The starting design is an 82-residue, largely helical minibinder that has no reliably predicted position on its target, a transposase from Pseudomonadota. All structures and binding outcomes here come from computation, and none from an assay.

Target sequence: MKVTTIGIDLAKNVFQLHGVNAQGKIVLKKQLRREAMLMFFVNLPPCCIGMEACGCSHYWARKLRSLGHDVKLMAPQFVKPYVKTNKNDEADAEAICEAVMRPNMRFVPVKTEEQQSILAQGLRIKLIVN

Starting binder sequence: MSREERVARILVRMRRTEGEDAGVEAGAEIARSSDYLYRYAMEVGKRDPRAKRYGKIIKKNKGDSEVLKAAIRAFLRLLAAQ

Folding the sequences together gives this model.
């Protein structure tokens, strides 16, 4: 079945994927190492991808968008209510997948590489001056 | 045989004889300096939509080595399987 939405839980060494089709049925459950991410998604037809906004998620959002996917980031506090069971990577990925599909979900803008560089320079300048 | 096809066949041969990474690295150098891989991917894409997808990614991402190489690797694998 064609996957339309994927929630990705970005763990330290293993990324958990939970994917559903247009009818909301589970069609993808997979773990990927960091090194396998681009090859998996280059071969996947464009779909909606949700992730929590965190340290490395902006990098992955940019890369997956370059592969043609529709990537949306969400603040963790807006994903938390969708966790149905005790926390584990599969439950977190499922919650992310469900949350990204909700109408009126608030998304965090994905920063460009330049925007992240400018913010870092601005913070350094402020600390030096102050 | 078109120039685009000849270049692609050289890369597939290099992939087979010197390893996949060698073919991908050579392909990335070519894609940064020309549209040969893009044009051939569009030609193959007339019969295989996956090639069209890879070609568009290659064309749009010449400045992102990781994304560029992933698409080239996928394209060379597709060609090698045919």
């Amino acid at each position: 079945m064609k996957v339309t939405t994927i929630g990705i839980d970005l763990a330290k060494n293993v990324f958990q994927l939970h994917g559903v089709n247009a009818q909301g049925k589970i069609v993808l459950k997979k773990q990927l190492r960091r090194e396998a991410m681009l090859m998996f998604f280059v071969n996947l037809p464009p779909c909606c991808i949700g992730m929590e906004a965190c340290g490395c998620s902006h990098y992955w959002a940019r890369k997956l968008r370059s592969l043609g996917h529709d990537v949306k980031l969400m603040a963790p506090q807006f994903v938390k209510p969708y966790v149905k069971t005790n926390k584990n990577d599969e439950a977190d990925a499922e919650a992310i997948c469900e949350a990204v599909m909700r109408p009126n979900m608030r998304f965090v803008p994905v920063k460009t590489e330049e925007q992240q560089s400018i913010l870092a320079q601005g913070l350094r300048i402020k600390l030096i001056v102050n | 045989m078109s120039r685009e096809e000849r270049v692609a066949r050289i890369l597939v041969r290099m992939r087979r004889t010197e390893g996949e990474d060698a073919g991908v690295e050579a392909g990335a150098e070519i894609a940064r300096s020309s549209d040969y891989l893009y044009r051939y991917a569009m030609e193959v894409g007339k019969r295989d939509p996956r090639a069209k997808r890879y070609g568009k990614i290659i064309k749009k991402n010449k400045g992102d080595s990781e994304v560029l190489k992933a698409a080239i690797r996928a394209f060379l694998r597709l060609l090698a399987a045919q």

Every edit is to the binder, and each step is compared with the parent, the best design so far.

In step 1, engineering N61G, D64E and E66Q into the starting design loosens predicted binding. The edits remove a loop side chain, lengthen a loop acid and neutralize an acid in helix 5. Neither design docks convincingly, so no contacts explain the decline, and the edits are dropped.

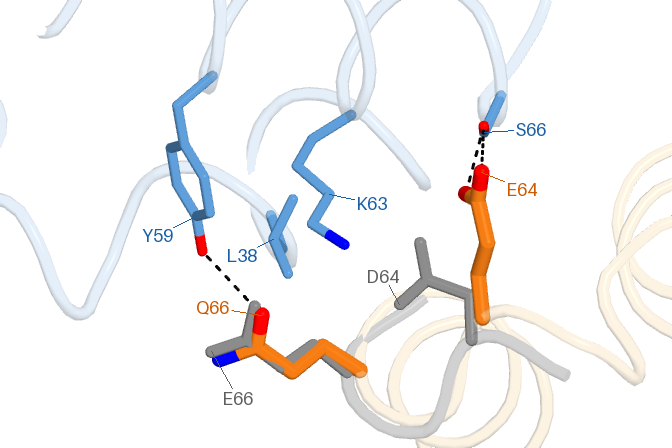
E66Q and D64E near target L38, Y59, K63 and S66, with old side chains in gray, new ones in orange and target residues in blue. Only one of the repeated predictions is pictured each time, with dashes for its possible hydrogen bonds; the text follows the consensus of the predictions, so the two can differ.

In step 2, the binder carrying E4P and Y54F is predicted to outperform the parent. A defined pose emerges, with F54 of helix 4 resting against target V42, while P4 in helix 1 makes no lasting contact. Losing the tyrosine hydroxyl plausibly suits the nonpolar valine, although the two edits are not tested separately. Both are carried forward.

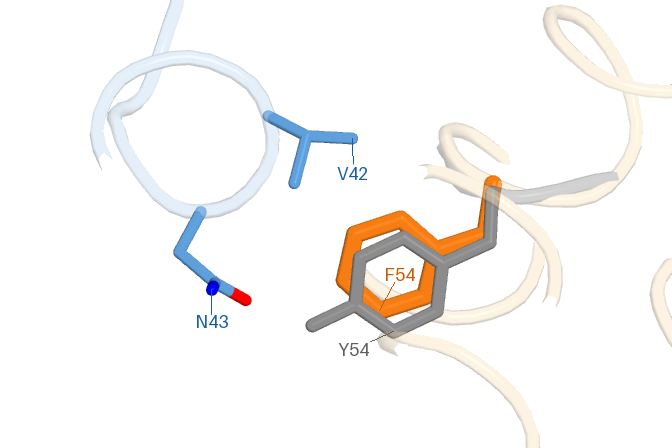
Y54F with target V42 and N43.

With R53V and E66I in place in step 3, modelled binding is much weaker, and the pose becomes uncertain. In the parent, R53 of helix 4 hydrogen-bonds to the backbone of target F41, V42, L44 and L67 and lies against P46. Binder E66 hydrogen-bonds to target Y59 and forms a salt bridge with K63. Neither nonpolar replacement can supply these polar interactions, and the parent stays.

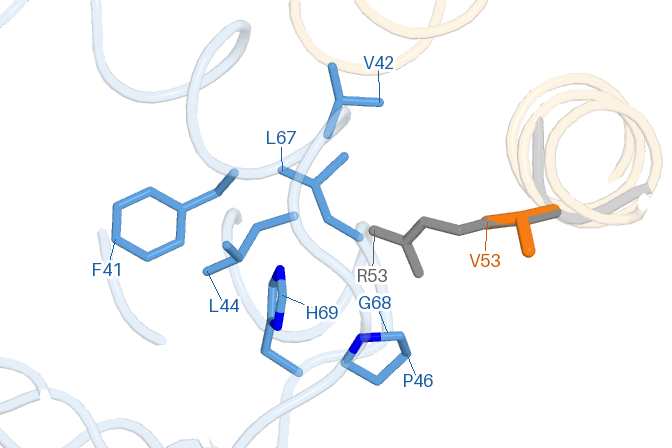
R53V laid onto the earlier pose, with target F41, V42, L44, P46 and L67.

As for I57Y, E66Y, A70V and R77L in step 4, the binder is expected to bind far worse. In the parent, I57 meets target L67, A70 meets target L38 and R77 grazes target M39. The variant has no dependable pose and is discarded. Crowding at positions 57 and 70 could be responsible, as could losing the E66 charge.

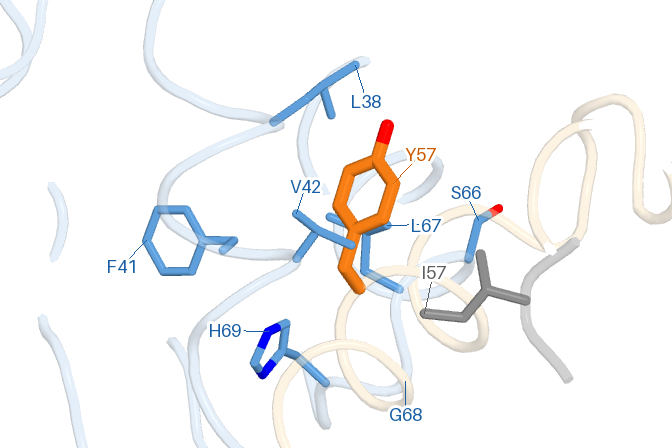
I57Y laid onto the earlier pose, with target F41, V42, S66 and L67.

The step 5 variant, with R15M, G23A, R47K and A80E, gives a predicted affinity gain. These positions, in helices 1, 2, 3 and 5, make no persistent target contact before or after. Alanine favors a helix more than glycine does, so a steadier fold is one possible explanation. All four edits enter the parent.

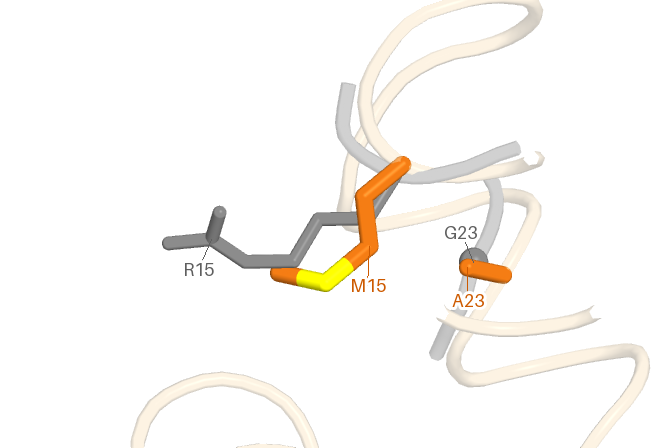
R15M and G23A, with no target residue close enough to draw.

Introduced in step 6, R53W, E66K and R77M greatly loosen predicted binding and leave the pose unresolved. Tryptophan cannot reproduce the spread of backbone hydrogen bonds made by R53. Lysine replaces the acid that bonds to target Y59, probably putting a positive charge near target K63, while methionine replaces an arginine that only brushes target M39. None is kept.

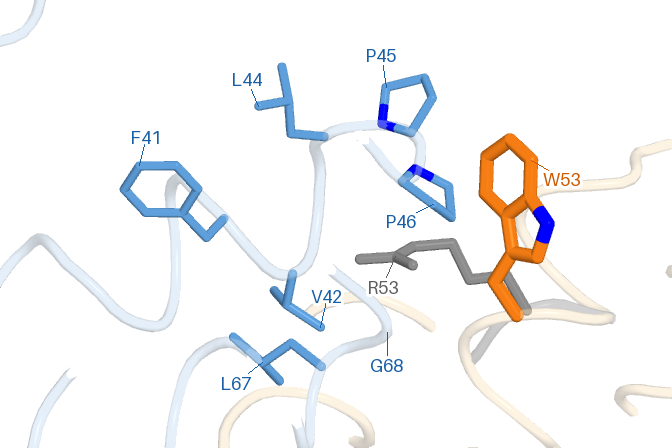
R53W with target F41, V42, L44, P46 and L67.

In step 7, the binder carrying F54W, I57L, R73K and R77I falls far short of the parent in predicted binding. L57 and K73 preserve the contacts with target L67 and M39, respectively, but I77 no longer reaches M39. W54 trades packing against target V42 for a hydrogen bond to its backbone and contact with N43. Elsewhere, binder A70 meets target V42, and binder N61 loses its hydrogen bond to the target S66 backbone. These changes suggest a less favorable seating, and the set is dropped.

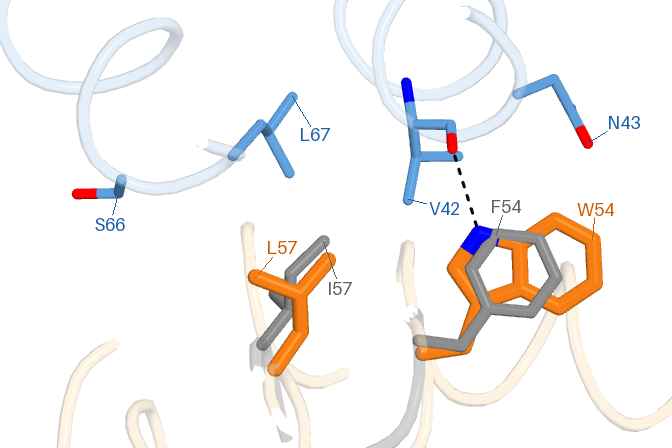
I57L and F54W with target V42, N43, S66 and L67.

With F54H alone in step 8, computed binding is weaker than for the parent. Histidine gives up the packing against target V42 and hydrogen-bonds to target N43. Binder R53 also gains a hydrogen bond to target H69, and R77 settles against target M39. These additions apparently do not make up for the lost nonpolar contact, so F54 is retained.

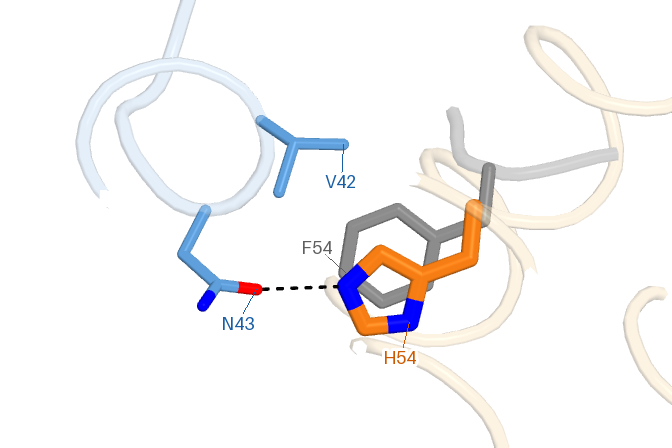
F54H with target V42 and N43.

For R53H and A74S in step 9, predicted binding ends up far worse, with no clear placement on the target. Histidine is probably too short to span the backbone sites that R53 reaches. Serine adds a hydroxyl where A74, in helix 5, sits against the nonpolar target V42. Either edit could be costly, and both are discarded.

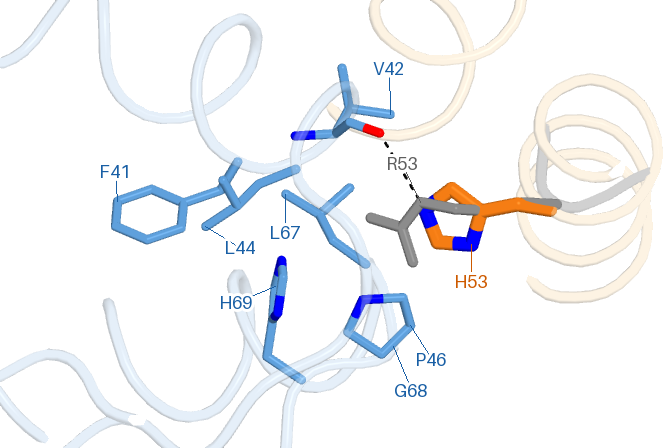
R53H with target F41, V42, L44, P46 and L67.

The step 10 variant, E18Q, yields a gain in predicted affinity and becomes the parent. The edit removes a negative charge from helix 1 while keeping the side chain's size. Neither residue engages the target consistently, so contacts do not explain the gain.

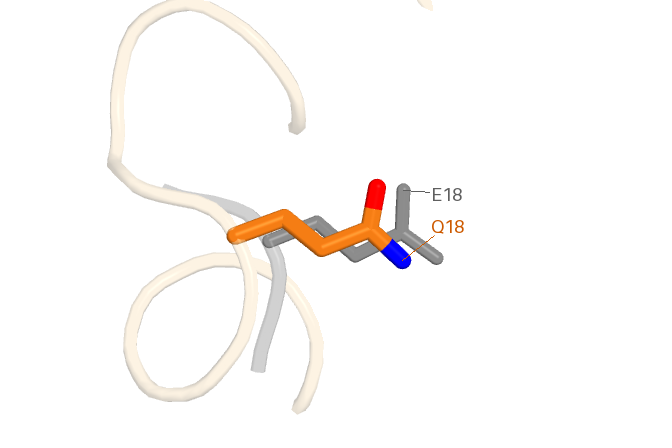
E18Q, with no target residue close enough to draw.

Engineered into the parent in step 11, R3E, I10K and K56E greatly tighten predicted binding. None of these positions, in helices 1 and 4, holds a target contact before or after, but binder R53 now also packs against target V42. The redistributed charge may act indirectly, through the fold or the seating of helix 4. The three edits are carried forward together.

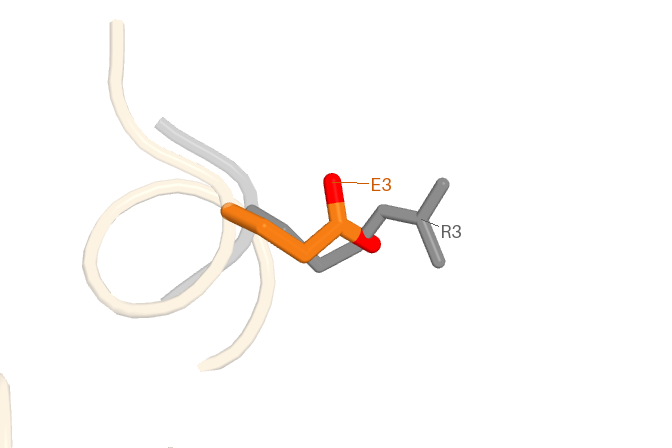
R3E, with no target residue close enough to draw.

In step 12, the binder carrying R53K, E66R and A74S is predicted to underperform the parent by a wide margin. K53 keeps the backbone hydrogen bonds to target V42 and L44, but loses those to F41 and L67 along with the packing on V42 and P46. This suggests that charge alone cannot replace arginine's broad, flat guanidinium group. R66 still bonds to target Y59 but forfeits the K63 salt bridge. S74 leaves target V42 for a hydrogen bond to N43, and binder N61 loses its bond to target S66. The parent is unchanged.

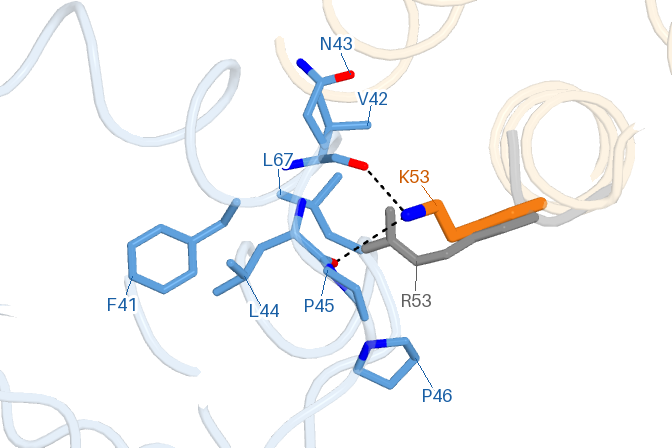
R53K with target F41, V42, L44, P46 and L67.

With N61D and A71F in place in step 13, expected binding is far weaker and docking becomes unreliable. Aspartate lacks the amide NH2 that N61 probably donates to the target S66 backbone. Phenylalanine adds a large ring where A71 only skims target V42, and may not fit. Neither edit is kept.

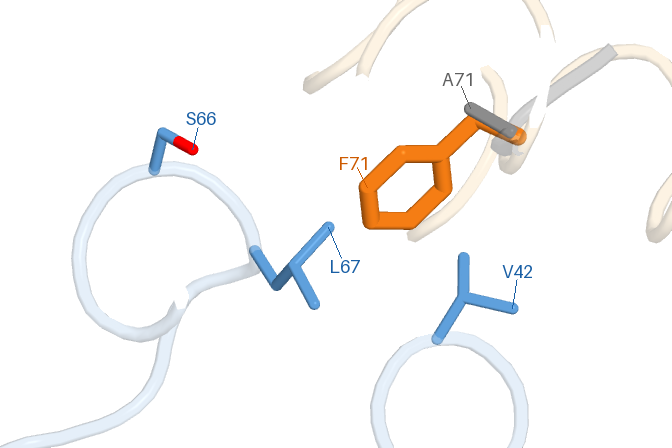
A71F with target V42, S66 and L67.

As for D64Y and R73Y in step 14, the binder fares much worse in the prediction and finds no settled pose. One tyrosine removes the salt bridge between the loop's D64 and target K63. The other puts a rigid ring where the flexible R73 lies along target M39. Their separate costs are unknown, and both are dropped.

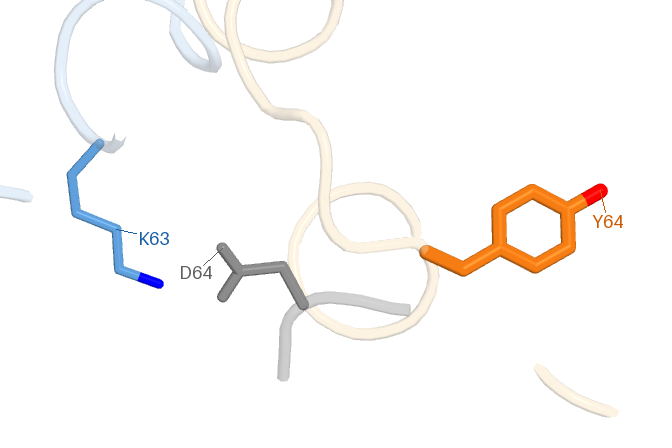
D64Y laid onto the earlier pose, with target K63.

The step 15 variant, N61A, shows a large loss of predicted affinity and is set aside. Alanine cannot form the side-chain hydrogen bond to the target S66 backbone and makes no lasting contact in its place. This single edit isolates the importance of N61, which may also help shape the loop between helices 4 and 5.

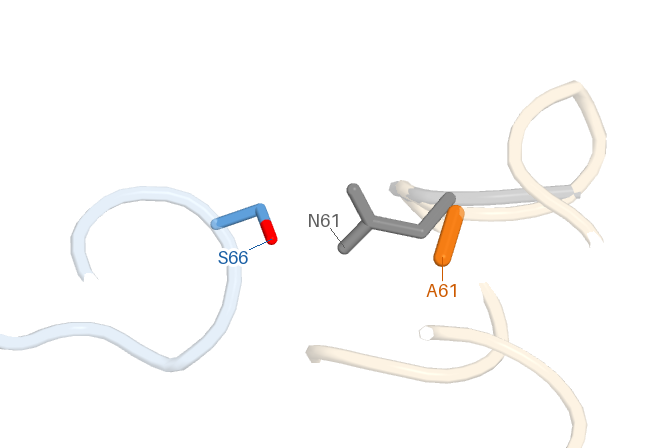
N61A with target S66.

Introduced in step 16, R73V and A74D sharply loosen modelled binding, and the pose is no longer well defined. Valine likely lacks the reach of R73 toward target M39, and aspartate puts a charge where A74 meets the nonpolar target V42. Both edits are discarded.

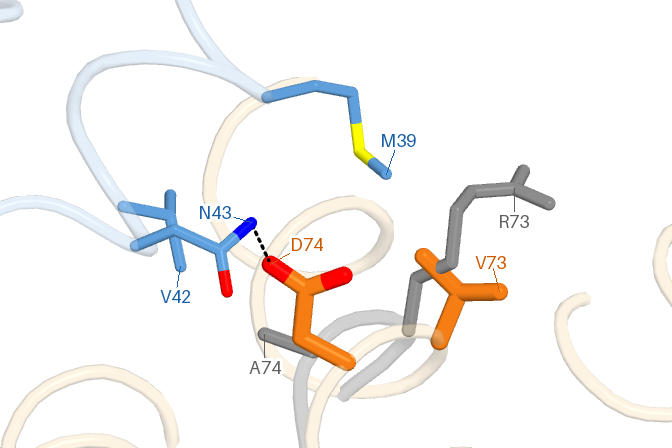
A74D and R73V with target M39, V42 and N43.

The best design overall comes from step 11 and carries R3E, E4P, I10K, R15M, E18Q, G23A, R47K, Y54F, K56E and A80E. It has a confidently modelled interface and is predicted to bind far better than the starting design.

Final binder sequence: MSEPERVARKLVRMMRTQGEDAAVEAGAEIARSSDYLYRYAMEVGKKDPRAKRFGEIIKKNKGDSEVLKAAIRAFLRLLEAQ

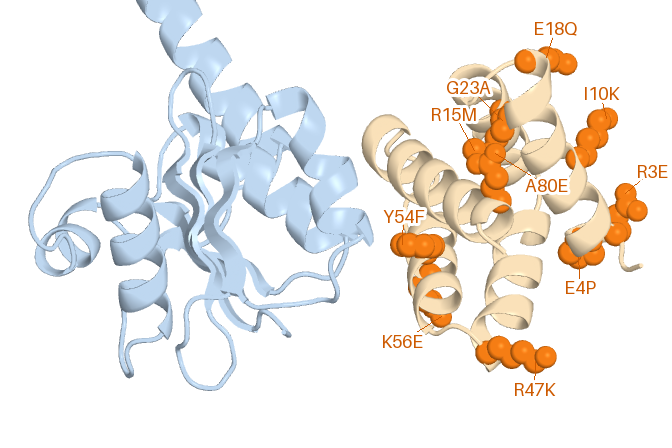
The whole final complex, with the target in pale blue, the binder in pale orange and side chains that differ from the start as orange spheres.

Against this target, the predictions favor an interface carried by binder helices 4 and 5 and the loop between them. Its polar anchors are R53, which reaches the backbone of target F41, V42, L44 and L67, and N61, which bonds to the target S66 backbone. Acids at binder positions 64 and 66 pair with target K63, and E66 also bonds to Y59. Target V42 is best met by a nonpolar ring at position 54 and a small nonpolar residue at 74. Binder I57 against target L67, binder V67 against target S66 and the long R73 against target M39 complete the packing.

The predictions disfavor replacing R53 or N61, removing the acids, adding bulk at positions 70 and 71, and trading packing on target V42 for hydrogen bonds to N43. Among these interface positions, only 54 and 61 are tested by single edits, so the other preferences are inferred from combinations. Apart from Y54F, every retained edit lies outside the contact surface, so the predictions favor preserving these contacts while tuning the rest of the binder.